Mutating a minibinder against a Chitinophaga barstar domain-containing protein

Target sequence: MRIIIATDTKDDIRKYSNNINHTLTGKQLDLDEEKFKHFWNSDIVERFYKITGKLIDDFETTIIDDDNDIFNLQKVIEKSTFSLLGSNLKNDLLLLISYARDRKSGIVFFF

Starting minibinder, 73 residues: MDLPVGLKIEERDGRDYISRDGEPKLVIDPEGRLYYIDSPEPPPPRQALIEVFGLTEDEAVEVLLRIRKYYYQ

The two are predicted to dock like this:
Amino acid sequence: MRIIIATDTKDDIRKYSNNINHTLTGKQLDLDEEKFKHFWNSDIVERFYKITGKLIDDFETTIIDDDNDIFNLQKVIEKSTFSLLGSNLKNDLLLLISYARDRKSGIVFFF
Amino acid sequence: MDLPVGLKIEERDGRDYISRDGEPKLVIDPEGRLYYIDSPEPPPPRQALIEVFGLTEDEAVEVLLRIRKYYYQ
Repeated sequence: MRIIIATDTKDDIRKYSNNINHTLTGKQLDLDEEKFKHFWNSDIVERFYKITGKLIDDFETTIIDDDNDIFNLQKVIEKSTFSLLGSNLKNDLLLLISYARDRKSGIVFFF
Repeated sequence: MDLPVGLKIEERDGRDYISRDGEPKLVIDPEGRLYYIDSPEPPPPRQALIEVFGLTEDEAVEVLLRIRKYYYQ
């Protein structure tokens, strides 16, 4: 199962980084296989890497906790084109990022 | 299939390989995971691409993302 979490606080990410058993709290987005494939068939990961040098990885957990990186992720997603079948995914991603930005927290990708 | 930086995905005996100049160096399973030849444990895929083909970090990311799009379609 693949999930993305926008945490309630930035400190929550720091605690998780120090203890992998720490439970993150915040807004969660679950990706089924179809949504995950839509995410990867978008240009989000490539464009985000080109802007920030950070790879959202499908091999290990990725943490994005820099406010500028979260802003850039938002912009990349806003400019992305999703198929009609994936249109709800784009909106769900943008709501998730807005959650993190409002709290100046972070986003964790469990892929 | 052609990949960036002169790499290819080639099929031999029902298995997919990543090769350069016809020389297979890595195996791809049906789910798109990368393995060293004759190794059962998947390594970190960027590191495997860098190590085996001498790629830069940026080149390895470009290759990996192309592989993922192919296998996650």

The target is a barstar (barnase inhibitor) domain-containing protein from Chitinophaga, or possibly one domain of it. The site combines helical residues, including Phe36, Lys37, Trp40, Val45, Glu46 and Tyr49, with Arg2 on a strand and Leu55, Asp57, Asp58 and Phe59 in a loop. The starting binder meets it mainly through its second helix.

All structures and binding changes here are computed predictions, and none has been checked by experiment. Each mutant is made from, and compared with, the baseline, meaning the best design so far.

Mutant 1. Changing valine 5 to phenylalanine and tyrosine 71 to lysine raises predicted affinity sharply. Neither binder position, in a loop and the second helix respectively, holds a lasting target contact before or after. Binder Tyr72 gains packing against target Lys37, but the contacts do not really explain so large a gain. Both mutations enter the baseline.

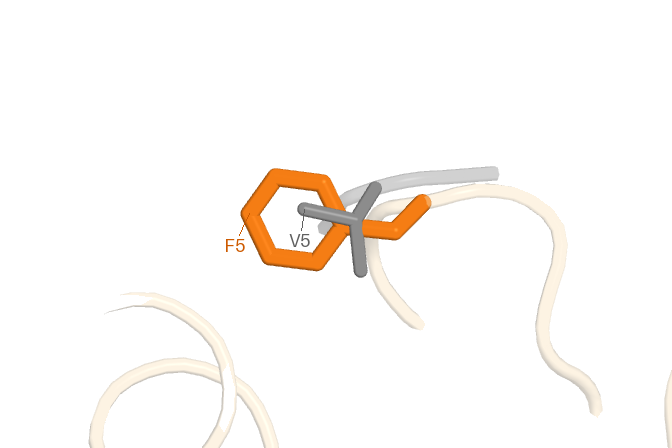
Valine 5 to phenylalanine, with the old side chain gray and the new one orange; target residues, blue in close-ups, are too distant to appear here. Only one of the repeated predictions is pictured each time, with dashes for its possible hydrogen bonds; a bond that most other predictions lack is treated as absent in the text.

Mutant 2. With glutamate 31 to valine and tyrosine 72 to phenylalanine, predicted affinity falls steeply. Binder loop position 31 still touches target Phe59. Phe72 keeps target Phe36 and Trp40 but loses Lys37 and the hydrogen bond to target Asp58. The missing hydroxyl is a likely cause, though it is not tested alone.

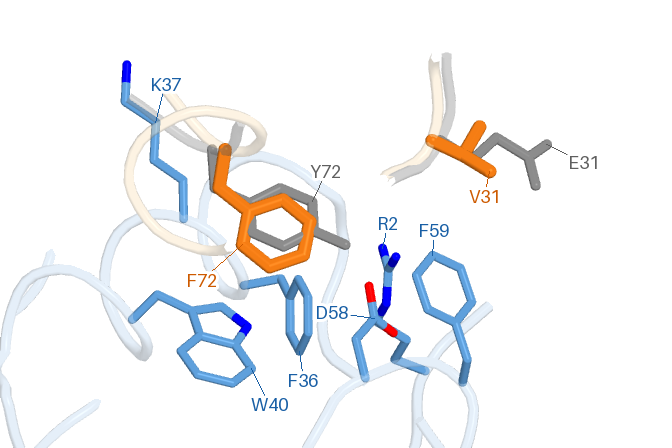
Tyrosine 72 to phenylalanine and glutamate 31 to valine, with target Phe36, Trp40, Asp58 and Phe59.

Mutant 3. Arginine 46 to lysine and valine 61 to threonine bring a large fall in predicted affinity. In the baseline, first-helix Arg46 and second-helix Val61 both rest against target Leu55, and Val61 also meets target Tyr49. The mutant cannot be placed reliably, so a poor fit of polar threonine on this hydrophobic patch is only a guess.

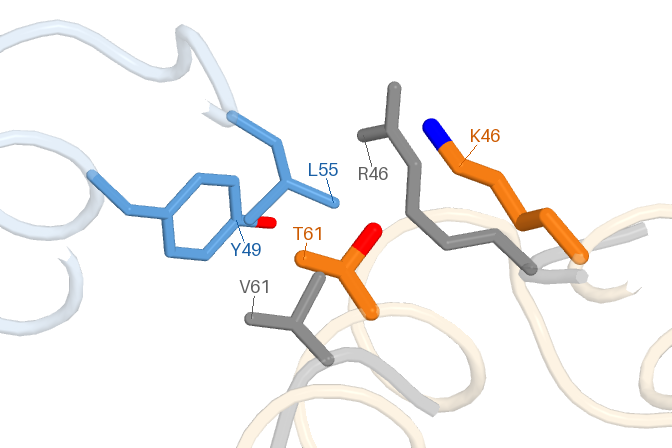
Valine 61 to threonine and arginine 46 to lysine, beside target Tyr49 and Leu55.

Mutant 4. Leucine 64 to phenylalanine comes with arginine 68 to alanine, both in the second helix, and predicted affinity drops heavily. Where Leu64 only grazes the target, Phe64 lies against its Trp40, Leu55, Asp57 and Asp58. Ala68 keeps target Trp40 but gives up Asp58, Phe59 and the salt bridge to Asp57. The added packing apparently cannot compensate, even with a new salt bridge from binder Lys71 to target Asp58.

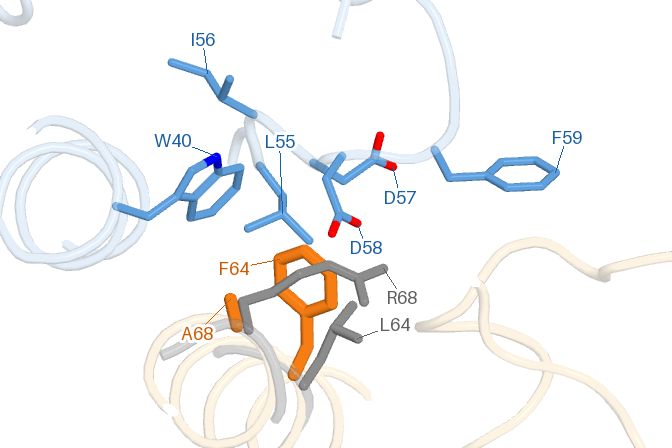
Leucine 64 to phenylalanine and arginine 68 to alanine, with target Trp40 and Leu55 through Phe59.

Mutant 5. After valine 61 to phenylalanine and leucine 65 to tyrosine, predicted affinity is far lower. Binder Val61 normally sits on target Tyr49 and Leu55, and Leu65, a helical turn along, on target Val45 and Glu46. No dependable complex emerges, perhaps because the rings are too bulky for this face of the helix.

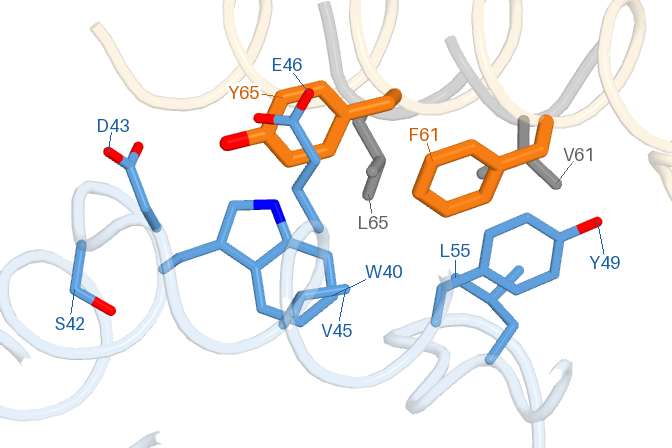
Leucine 65 to tyrosine and valine 61 to phenylalanine, near target Val45, Glu46, Tyr49 and Leu55.

Mutant 6. Leucine 65 to isoleucine makes predicted affinity rise. Ile65 retains target Val45 and Glu46 and also reaches Leu55. Moving the branch nearer the backbone preserves size and hydrophobicity, and seems to fit this surface better. The mutation joins Phe5 and Lys71 in the baseline.

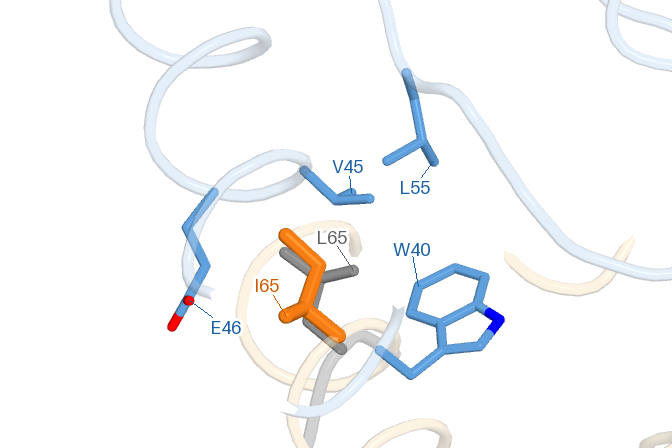
Leucine 65 to isoleucine, among target Trp40, Val45, Glu46 and Leu55.

Mutant 7. Arginine 33 to threonine and arginine 46 to methionine lower predicted affinity greatly. Binder position 33, on a strand, loses target Phe59, and position 46 loses target Leu55. Binder Arg68 switches its salt bridge from target Asp57 to Asp58. The arginines' long reach may matter, but their contributions cannot be separated.

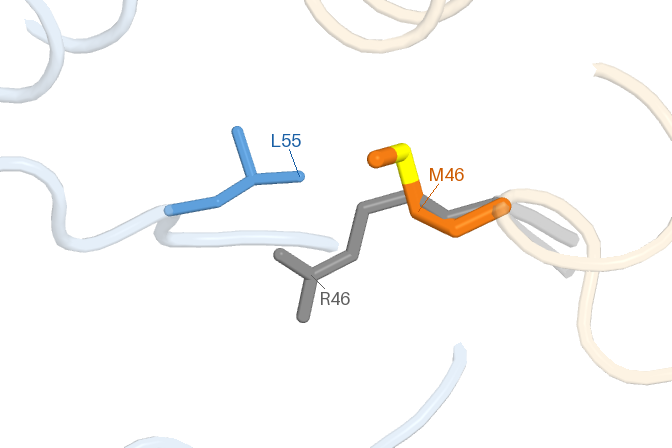
Arginine 46 to methionine, beside target Leu55.

Mutant 8. Leucine 64 to aspartate sends predicted affinity far down. Leu64 lies against target Asp57, whereas Asp64 holds no stable contact, plausibly because the carboxylates repel. Elsewhere, binder Glu62 comes near the like-charged target Glu46, and binder Tyr72 loses its hydrogen bond to target Arg2.

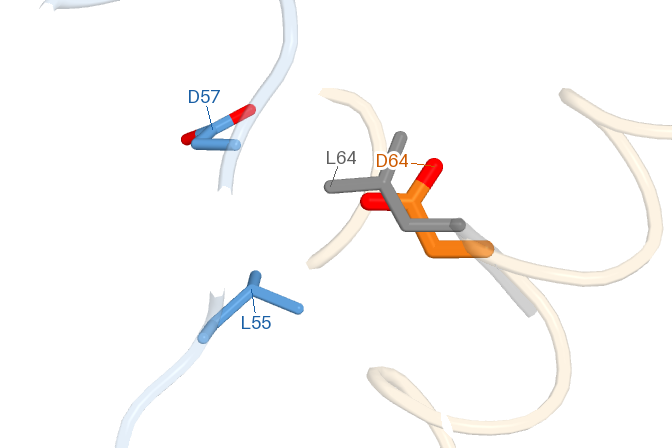
Leucine 64 to aspartate, with target Leu55 and Asp57.

Mutant 9. Pairing isoleucine 65 to lysine with tyrosine 72 to proline cuts predicted affinity severely. The binder sits in a different orientation, with Lys65 on target Phe59 instead of Val45, Glu46 and Leu55. Pro72 keeps none of the tyrosine's packing or hydrogen bonds. A charge on a largely hydrophobic patch and a helix-breaking residue could each contribute.

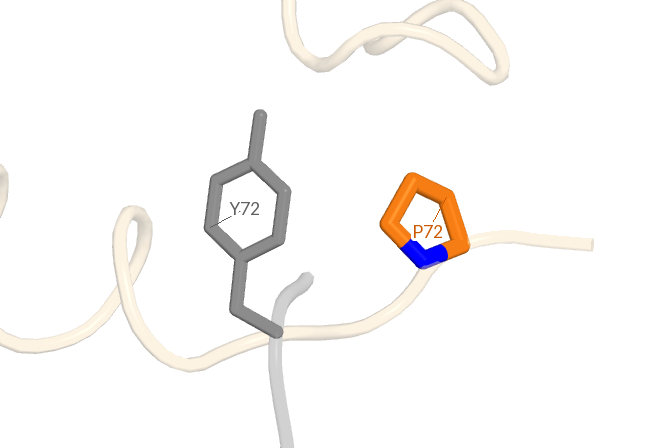
Tyrosine 72 to proline, with the old binder laid onto the new pose and no target residue near enough to draw.

Mutant 10. On changing valine 61 to arginine and lysine 69 to tyrosine, predicted affinity falls a long way. Baseline Val61 fits against target Tyr49 and Leu55, while second-helix Lys69 only skims target Trp40, Asn41, Ser42 and Glu46. A long, charged side chain may not suit the valine's place, but the mutant's placement is too uncertain to tell.

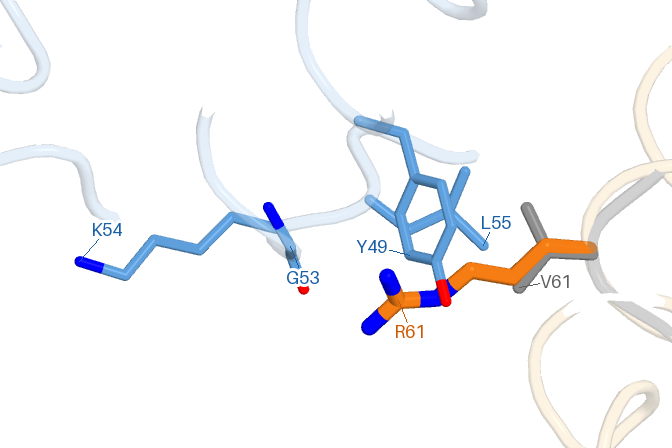
Valine 61 to arginine, with the mutant laid onto the earlier design's pose near target Tyr49, Gly53, Lys54 and Leu55.

Mutant 11. Proline 45 to arginine and tyrosine 72 to methionine produce a steep fall in predicted affinity. In the first helix, Arg45 turns a glancing contact with target Asp57 into a salt bridge and reaches Phe59. Met72 keeps target Lys37 and Trp40 but loses Phe36 and the hydrogen bonds to Arg2, Asn41 and Asp58. The binder shifts, and its Ile65 leaves target Val45 and Leu55. These losses seem to outweigh the new charge pair.

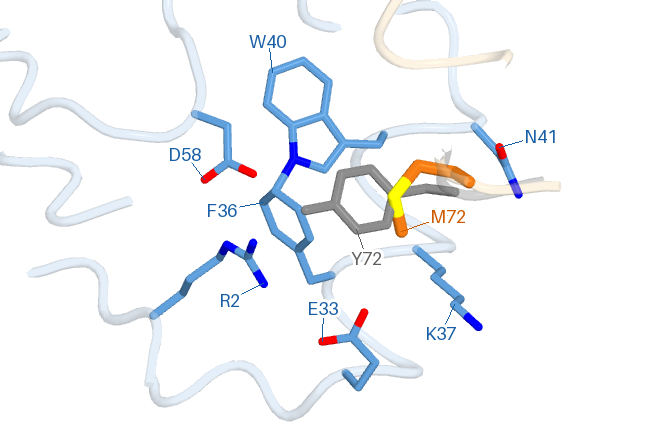
Tyrosine 72 to methionine, with target Arg2, Phe36, Lys37, Trp40, Asn41 and Asp58.

Mutant 12. With tyrosine 72 to aspartate alone, predicted affinity plunges. The model finds no trustworthy binding arrangement. Aspartate lacks the ring that covers target Phe36, Lys37 and Trp40, and would put a negative charge near target Asp58. This supports reading Tyr72 as an anchor.

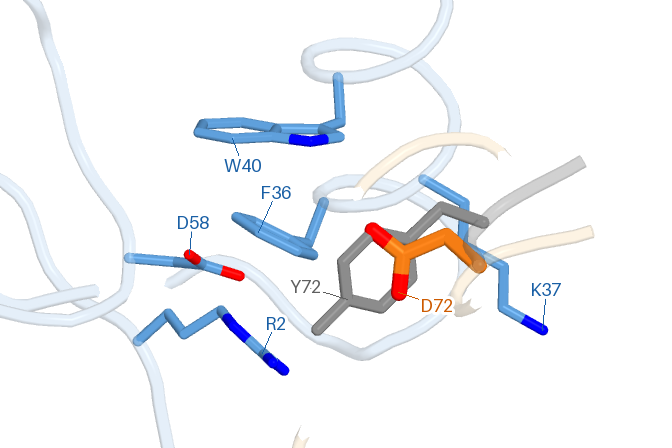
Tyrosine 72 to aspartate, with target Arg2, Phe36, Lys37, Trp40 and Asp58.

Mutant 13. Glutamate 31 to asparagine and leucine 64 to tyrosine leave predicted affinity much lower. Tyr64 keeps target Asp57, adds Leu55 and hydrogen-bonds to target Asp58. However, binder Asn31 and Arg33 lose target Phe59, Ile65 loses target Leu55, and Arg68 loses its salt bridge to target Asp57. The larger ring may gain its contacts at its neighbors' expense.

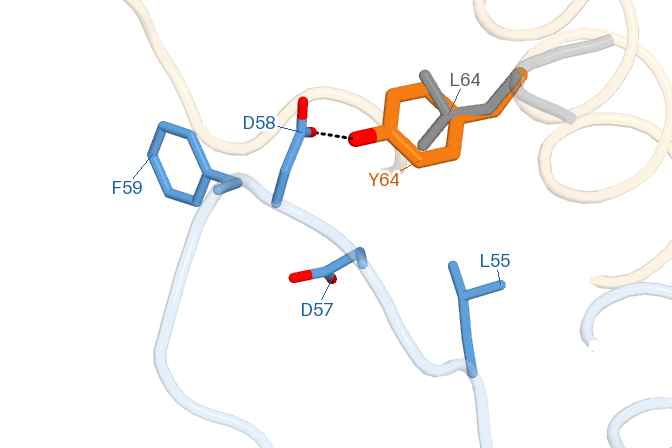
Leucine 64 to tyrosine, beside target Leu55, Asp57, Asp58 and Phe59.

Mutant 14. Arginine 33 to isoleucine is combined with lysine 69 to leucine, and predicted affinity falls sharply. Baseline Arg33 leans on target Phe59, while Lys69 only brushes the target. Both replacements remove a positive charge, which could matter at a site with several acidic residues, but without a credible complex the cause stays open.

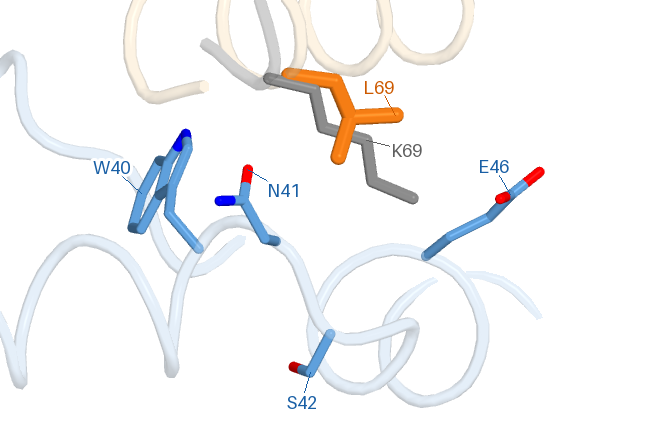
Lysine 69 to leucine, near target Trp40, Asn41, Ser42 and Glu46.

Mutant 15. Glutamate 31 to alanine leaves predicted affinity essentially unchanged. Ala31 touches target Phe59 as the glutamate does, suggesting that this loop contact needs no carboxylate. The baseline keeps Glu31.

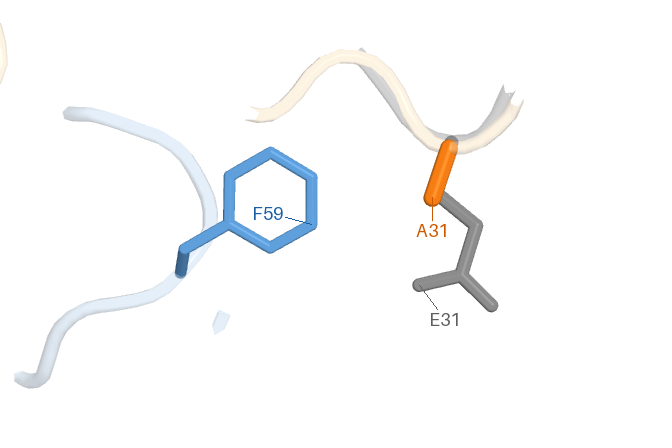
Glutamate 31 to alanine, beside target Phe59.

Mutant 16. With arginine 46 to leucine and isoleucine 65 to glutamine, predicted affinity drops greatly. Both original side chains touch target Leu55, and Ile65 also covers target Val45 and Glu46. Polar glutamine may suit that patch poorly, and leucine may lack arginine's reach, but there is no reliable structure to check either idea.

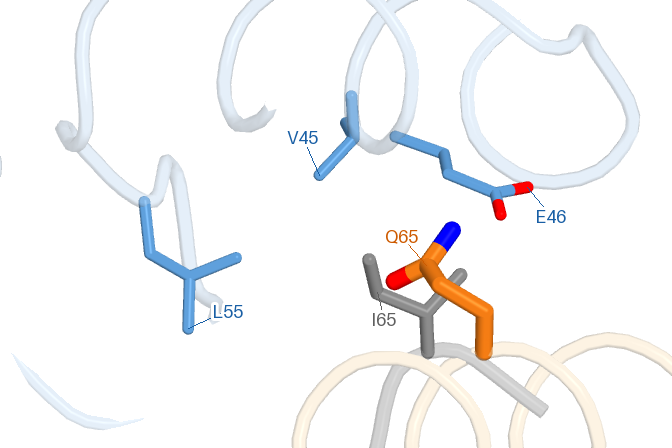
Isoleucine 65 to glutamine, with target Val45, Glu46 and Leu55.

The best design overall is mutant 6, with predicted affinity far above the start and a confidently modelled interface. It carries valine 5 to phenylalanine, leucine 65 to isoleucine and tyrosine 71 to lysine.

Final sequence: MDLPFGLKIEERDGRDYISRDGEPKLVIDPEGRLYYIDSPEPPPPRQALIEVFGLTEDEAVEVLIRIRKYKYQ

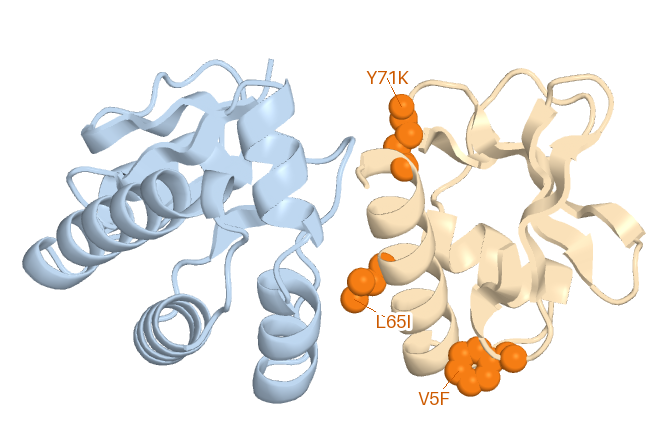
The whole final complex, with the target pale blue, the binder pale orange and side chains that differ from the start as orange spheres.

The predictions favor a binder whose second helix carries the interface. Position 72 does best as tyrosine, with its ring against target Phe36, Lys37 and Trp40 and its hydroxyl bonded to target Arg2 and Asp58. Binder Arg68 combines packing on target Trp40 with a salt bridge to Asp57. Compact, branched hydrophobic residues, Val61 and Ile65, suit the target patch of Val45, Tyr49 and Leu55, and uncharged Leu64 sits beside target Asp57.

Around this core, the favored design keeps binder Arg33 on target Phe59, Arg46 on target Leu55, and binder Asp58 hydrogen-bonded to target Tyr49, while position 31 tolerates alanine. Binder Phe5 and Lys71 are favored as a pair, for reasons that remain unclear.

The clearest changes to avoid are aspartate at binder position 64 or 72. Less certainly, because the evidence comes from paired mutations, the predictions also disfavor bulky or polar residues at 61 and 65, aromatic rings at 64, and loss of the interface arginines.